User: What surface does this nanobody cover on its target, a DUF4357 domain-containing protein from Bacillota?

Expert: It covers two helices and their adjoining loops, a mix of charged, polar and hydrophobic side chains. All structures and outcomes here are computed, not measured in any assay.

User: These are the sequences, numbered sequentially rather than by an antibody scheme.

Target: MLLFMKRKSRKSGQVIEASCKRTNEGFVVLQGSHIETIDSESIPPGIKERRQRAKIDENGILQENILFRSPSYAAAFVIGGHVNGLVEWKTKDGVSLKEIENSEEN

Starting binder: QVKLQESGGGLVQPGGSLRLSCASSVPLSRFLSMGWYRQAPGKQRELVAGIIAEGKPVYADSVKGRFTISRDDAKNTVFLQMNSLTTEDTAVYYCNADVIVRGEEYYYWGQGTQVTVSS

Predicted complex (target, then binder):
Amino acid sequence: MLLFMKRKSRKSGQVIEASCKRTNEGFVVLQGSHIETIDSESIPPGIKERRQRAKIDENGILQENILFRSPSYAAAFVIGGHVNGLVEWKTKDGVSLKEIENSEEN
Amino acid sequence: QVKLQESGGGLVQPGGSLRLSCASSVPLSRFLSMGWYRQAPGKQRELVAGIIAEGKPVYADSVKGRFTISRDDAKNTVFLQMNSLTTEDTAVYYCNADVIVRGEEYYYWGQGTQVTVSS
């Protein structure tokens, strides 16, 4: 399942977009995603470390696929801070991951 | 079940040192990461230093070179050595740990320990 995140960069003012794939093993942030380059003050330590060693080019474009075990960590990697990935990750039609998981409810 | 207990806070003069400790009721190997956050009055809580199981420690730019995070797995304890303290380091310091269970994040927080740096 492909999910998208779209937001305005606070540094550049440009709209940036990232994509991830929900898999059986977690959430893979895909190569080609635009990554916010500035950390927030409250960034989780594991996300800060992962961003420091990630292959990101001079334009903020991710040069590798990265697996995260939670949708919030995948979103936090893109944004550089704490976020609710269930709200931020959406299908191409704008359906949030939270809405999808509610409809899959058992 | 998981409990984190901070200690080592107190009053110190500028230029002084303190060592904070965070004792965990469970082995540190259960956590994806642990870290220290701080919050001064009227400010947002900020990451100070973090340590992860398979990575290098990370630090806020404001504390690099002055603070060192470390762990003692045998004692289930994480430490923050704070050197060259300034009045801007005055805050409540919180120990934090996280795990991921079935794709969901769970966070554990200590109650906090006050660090006051005053001349």
């Amino acid at each position: 399942m492909l999910l998208f995140m779209k937001r305005k960069s606070r540094k550049s003012g440009q709209v940036i977009e990232a994509s991830c794939k929900r898999t059986n093993e977690g959430f893979v942030v895909l190569q080609g995603s635009h990554i916010e380059t500035i950390d927030s003050e409250s960034i989780p330590p594991g996300i800060k470390e992962r961003r420091q060693r990630a292959k990101i080019d001079e334009n903020g474009i991710l040069q590798e696929n990265i697996l995260f075990r939670s949708p919030s960590y995948a979103a936090a990697f893109v944004i550089g801070g704490h976020v609710n990935g269930l709200v931020e990750w959406k299908t191409k039609d704008g359906v949030s991951l939270k809405e999808i998981e509610n409809s899959e409810e058992n | 079940q998981v409990k984190l207990q901070e200690s080592g806070g107190g009053l110190v003069q500028p230029g002084g040192s303190l060592r904070l400790s965070c004792a965990s009721s469970v082995p540190l190997s259960r956590f994806l990461s642990m870290g220290w956050y701080r919050q001064a009055p009227g400010k947002q809580r900020e990451l100070v230093a973090g340590i992860i199981a398979e990575g290098k420690p990370v630090y806020a730019d404001s504390v690099k070179g002055r603070f060192t995070i470390s762990r003692d797995d045998a004692k289930n304890t994480v430490f923050l050595q704070m050197n060259s303290l300034t009045t801007e380091d005055t805050a409540v310091y919180y120990c934090n740990a996280d795990v991921i269970v079935r794709g969901e994040e769970y966070y554990y927080w200590g109650q906090g320990t006050q660090v006051t740096v005053s001349s």

Each candidate carries replacements in the binder and is compared with the reference, the best design so far. Does glutamate in place of Tyr107 weaken or strengthen the predicted grip?

Expert: It weakens it. Tyr107, in CDR3, rests against the target's His82, and with glutamate no reliable pose emerges. A charged group probably substitutes poorly for the ring.

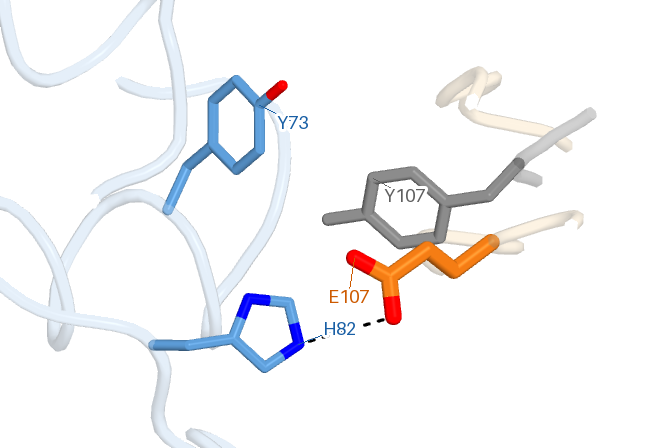
Glutamate in place of Tyr107 near the target's Tyr73 and His82, with the old side chain gray, the new one orange and target residues blue. Each close-up shows one of several predicted models, with close polar atoms joined by dashes; only those that persist from model to model count as bonds in the text.

User: Is asparagine in place of Gly55 better, worse or a tie?

Expert: Worse, by prediction. This CDR2 glycine only grazes the target's Glu49, and the candidate's placement is uncertain. The loop may need glycine's flexibility.

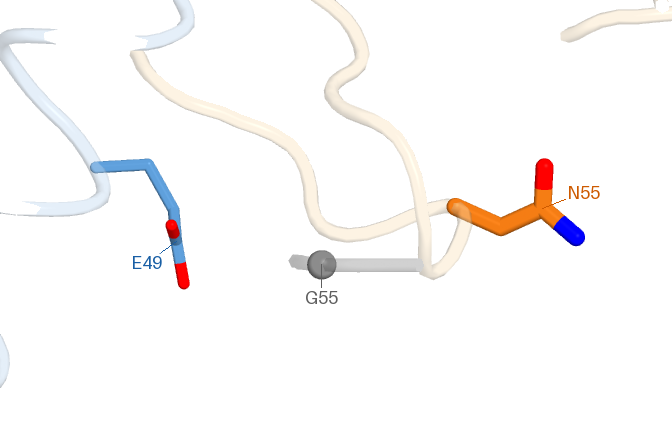
Asparagine in place of Gly55, overlaid on the earlier pose, with the target's Glu49.

User: Is isoleucine in place of Glu105 tolerated?

Expert: Yes, with predicted affinity about unchanged. Glu105, in CDR3, hydrogen-bonds to the target's Ser70 and lies against its Tyr73. Isoleucine touches both, so nonpolar contact may offset the lost bond. The reference keeps glutamate.

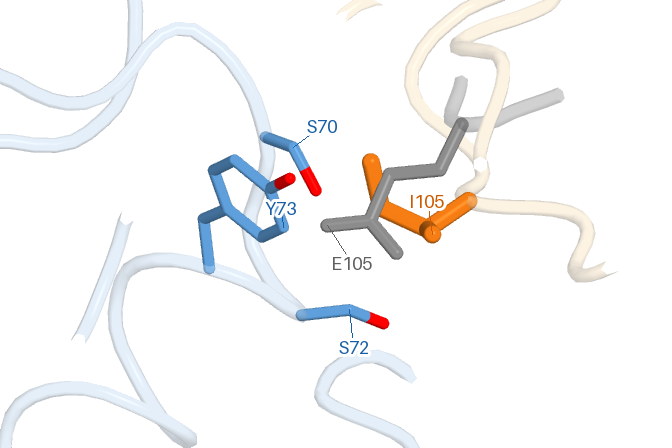
Isoleucine in place of Glu105, with the target's Ser70, Ser72 and Tyr73.

User: Does tyrosine in place of Glu105 favour or disfavour binding?

Expert: It disfavours predicted binding. The glutamate's contacts give way to an uncertain pose. Since isoleucine fits, the ring's bulk is a likelier cause than the lost charge.

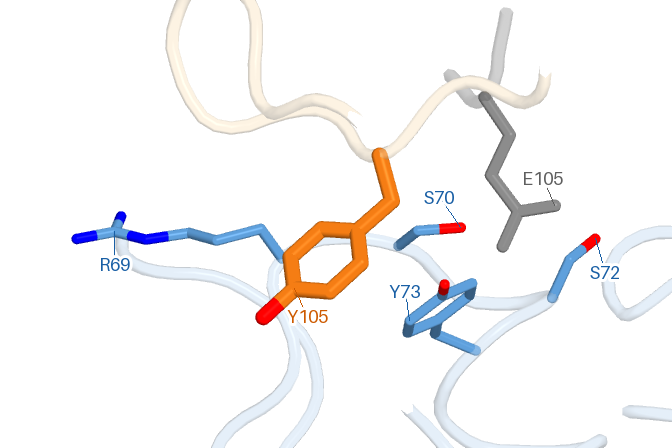
Tyrosine in place of Glu105, with the target's Arg69, Ser70, Ser72 and Tyr73.

User: What do tryptophan in place of Tyr59 and valine in place of Tyr107 do to the grip?

Expert: Together they weaken it in the prediction. Tyr59, in CDR2, brushes the target's Lys48, while Tyr107 meets its His82. The candidate has no dependable pose, and either replacement could be responsible.

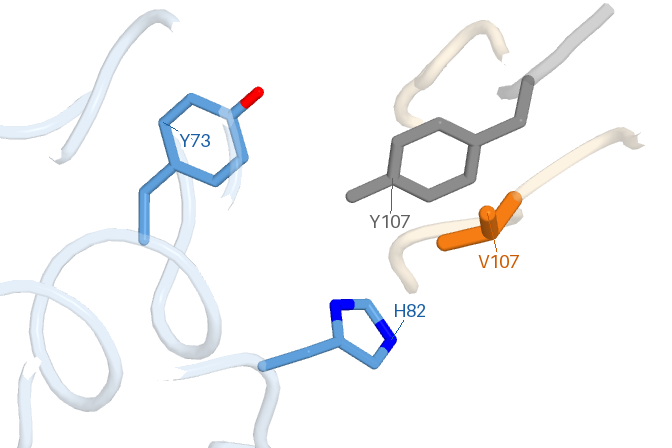
Valine in place of Tyr107, with the target's Tyr73 and His82.

User: How would you tag aspartate in place of Ser33: better, worse or tie?

Expert: Worse, as computed. Ser33, in CDR1, lightly touches the target's Pro45, Gly46 and Tyr73. Aspartate leaves the pose unsettled, perhaps because these neighbours offer no countercharge.

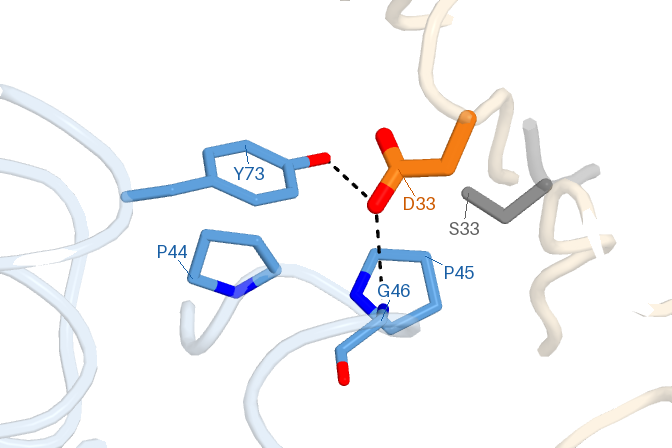
Aspartate in place of Ser33, with the target's Pro44, Pro45, Gly46 and Tyr73.

User: Can the binder take arginine in place of Ile100 without losing affinity?

Expert: No, predicted affinity falls. Ile100, in CDR3, nestles against the target's Arg69, Ser70 and Tyr73. Arginine yields no convincing pose, plausibly because it spoils that fit and brings positive charge toward Arg69.

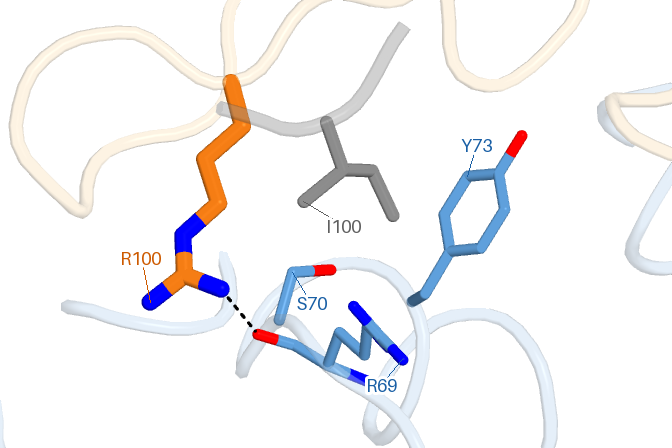
Arginine in place of Ile100, with the target's Arg69, Ser70 and Tyr73.

User: Comment on whether arginine in place of Ser33 favours binding.

Expert: It is predicted to disfavour it. Serine's light contacts again give way to an uncertain pose. Both charges fare poorly, which suggests a cramped site.

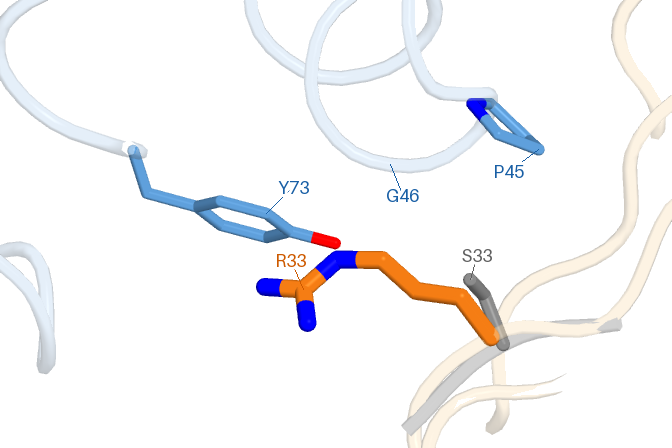
Arginine in place of Ser33, overlaid on the earlier pose, with the target's Pro45, Gly46 and Tyr73.

User: Do glutamine in place of Gly50 and leucine in place of Gly55 tighten or loosen the grip?

Expert: They loosen the modelled grip. These CDR2 glycines skim the target's Pro45 and Glu49, respectively, and the candidate cannot be placed reliably. Added side chains may crowd the interface, though their effects cannot be separated.

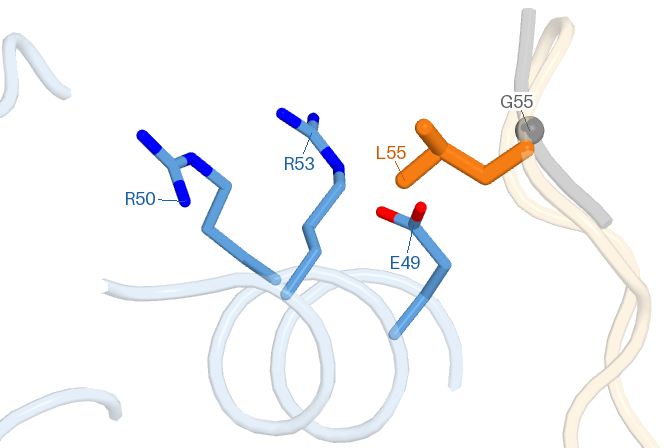
Leucine in place of Gly55, overlaid on the earlier pose, with the target's Glu49, Arg50 and Arg53.

User: Better, worse or tie for arginine in place of Gly103?

Expert: Far better in the prediction, and it becomes the reference. The CDR3 glycine merely brushes the target's Arg69, Ser70 and Pro71. Arginine reaches out to lie against the target's Phe27 and form a salt bridge with its Glu101. A long, positive side chain suits a ring and an acid, which probably explains the gain.

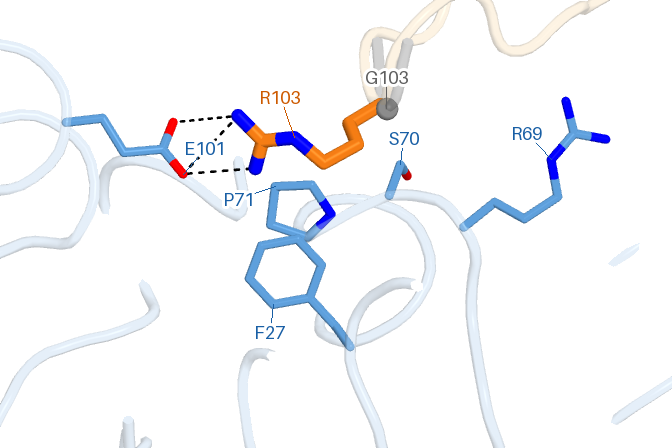
Arginine in place of Gly103, with the target's Phe27, Arg69, Ser70, Pro71 and Glu101.

User: Are lysine in place of Ile52 and glutamine in place of Val58 tolerated together?

Expert: No, predicted affinity drops sharply. Both original CDR2 residues lean on the target's Glu49, and Val58 also on its Pro45 and Lys48. The polar pair gives no trustworthy pose, suggesting that this helix prefers nonpolar partners at one or both positions.

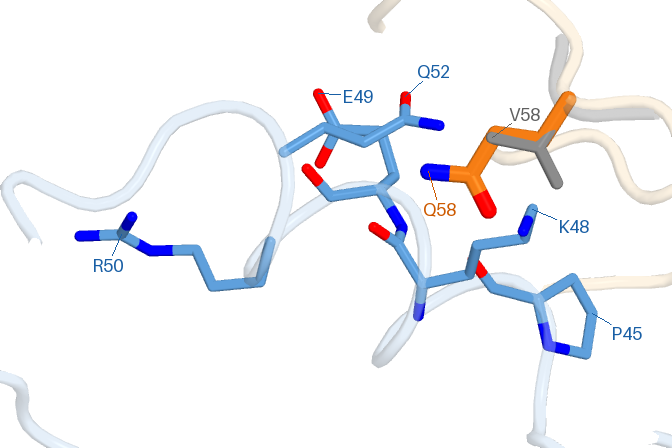
Glutamine in place of Val58, overlaid on the earlier pose, with the target's Pro45, Lys48, Glu49 and Gln52.

User: Does tryptophan in place of Val58 help or hinder binding?

Expert: It greatly hinders predicted binding. Valine's fit against the target's helix is replaced by an uncertain pose. Tryptophan is also hydrophobic, so size is the likely problem.

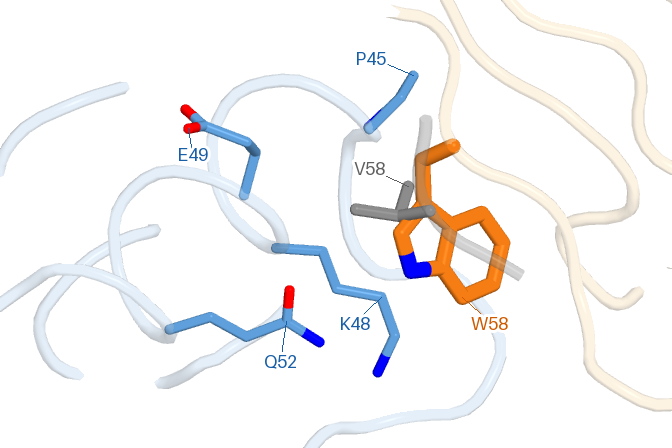
Tryptophan in place of Val58, with the target's Pro45, Lys48, Glu49 and Gln52.

User: Is the grip weaker or stronger with valine in place of Leu32 and asparagine in place of Tyr107?

Expert: Much weaker, as modelled. In CDR1, valine keeps leucine's contact with the target's Tyr73. Asparagine loses the target's His82 without finding a steady partner, and the binder's Glu105 loses its hydrogen bond to the target's Ser70. Removing the tyrosine is the likelier cause, though this pair cannot prove it.

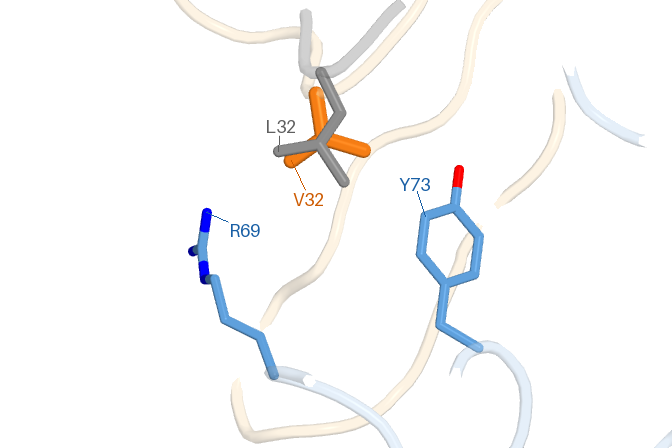
Valine in place of Leu32, with the target's Arg69 and Tyr73.

User: Tag arginine in place of Lys56 as better, worse or tie.

Expert: Better, by prediction, so it joins Arg103 in the reference. The CDR2 lysine hardly reaches the target's Glu49, whereas arginine lies against it and forms a salt bridge. That apparently outweighs the like charge of the target's nearby Arg53.

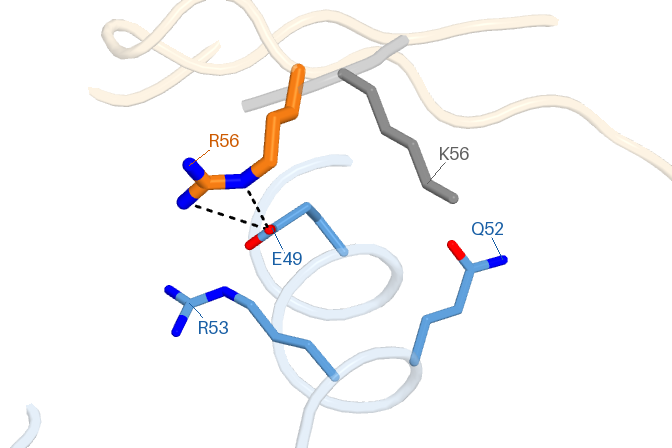
Arginine in place of Lys56, with the target's Glu49, Gln52 and Arg53.

User: Does affinity hold with tryptophan in place of Leu32?

Expert: Yes, predicted affinity is essentially unchanged. Tryptophan keeps the contact with the target's Tyr73 and adds its Gly46 and Ile47. The wider contact brings no evident gain, and leucine stays.

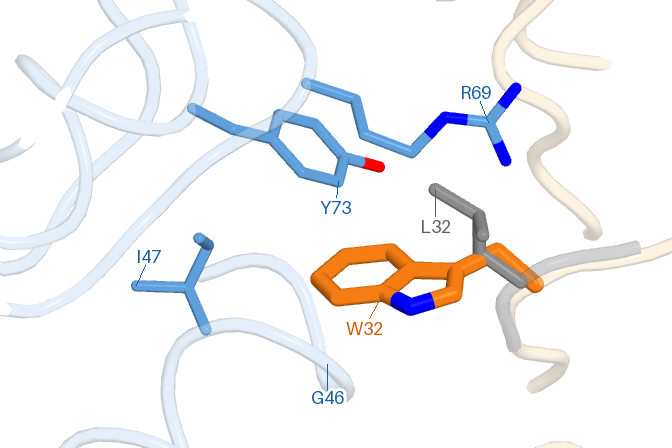
Tryptophan in place of Leu32, with the target's Gly46, Ile47, Arg69 and Tyr73.

User: Do isoleucine in place of Ser33 and leucine in place of Ile100 favour or disfavour binding?

Expert: They strongly disfavour predicted binding. Ser33 grazes the target's Pro45 and Gly46, Ile100 fits against its Arg69, Ser70 and Tyr73, and the candidate has no reliable pose. Crowding at the first position or altered branching at the second could explain it.

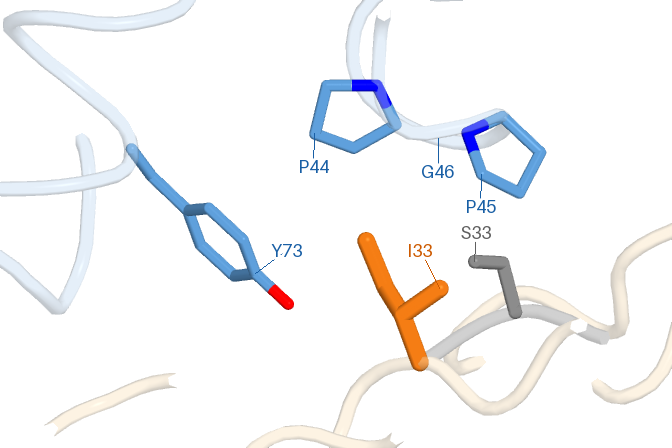
Isoleucine in place of Ser33, with the target's Pro44, Pro45, Gly46 and Tyr73.

User: Do valine in place of Ile52 and arginine in place of Glu104 weaken or strengthen the grip?

Expert: They strengthen the predicted grip, and both enter the reference. Valine keeps isoleucine's contact with the target's Glu49. In CDR3, Glu104 has no steady partner and arginine just brushes the target's Ser70, while the binder's Leu32 loses contact with the target's Tyr73. These contacts do not explain the gain, and neither replacement can be credited alone.

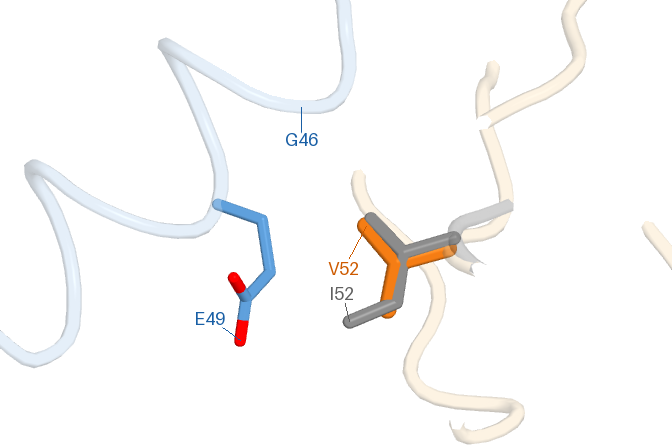
Valine in place of Ile52, with the target's Gly46 and Glu49.

User: Is glutamate in place of Tyr59 better, worse or a tie?

Expert: A predicted tie, so tyrosine stays. Both only graze the target's Lys48, and glutamate forms no salt bridge with it.

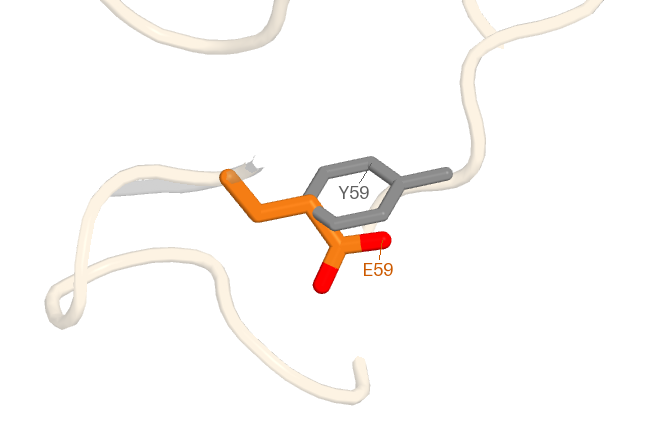
Glutamate in place of Tyr59, with no target residue close enough to be drawn.

User: Which design comes out best overall?

Expert: The one carrying Val52, Arg56, Arg103 and Arg104. It is predicted to bind far better than the start, with a confidently modelled interface.

Its sequence: QVKLQESGGGLVQPGGSLRLSCASSVPLSRFLSMGWYRQAPGKQRELVAGIVAEGRPVYADSVKGRFTISRDDAKNTVFLQMNSLTTEDTAVYYCNADVIVRRREYYYWGQGTQVTVSS

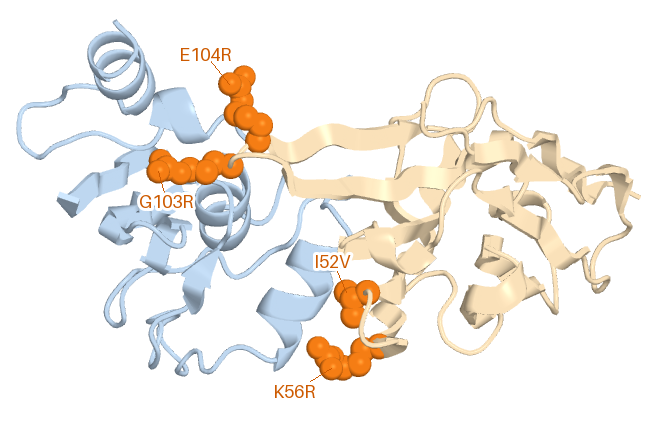
The final complex, with the target pale blue, the binder pale orange and side chains that differ from the start as orange spheres.

User: What does this target want from a binder?

Expert: The predictions favour compact nonpolar side chains, the binder's Val52 and Val58, against the helix bearing the target's Pro45 and Glu49. The binder's framework residues Tyr37 and Leu47 hydrogen-bond to the backbone of the preceding loop. Around the target's Tyr73, the binder's Ile100 supplies nonpolar contact, Asp98 a hydrogen bond, and Tyr107 both. Binder position 105 accepts glutamate or isoleucine.

They also favour arginine at binder position 56, pairing with the target's Glu49, and at 103, against its Phe27. In the final model, Arg103 keeps that ring contact but sits near the target's Arg22, without the earlier salt bridge.

They argue against enlarging the binder's Ser33, Gly55 or Val58, putting arginine at 100 or tyrosine at 105, and giving up Tyr107.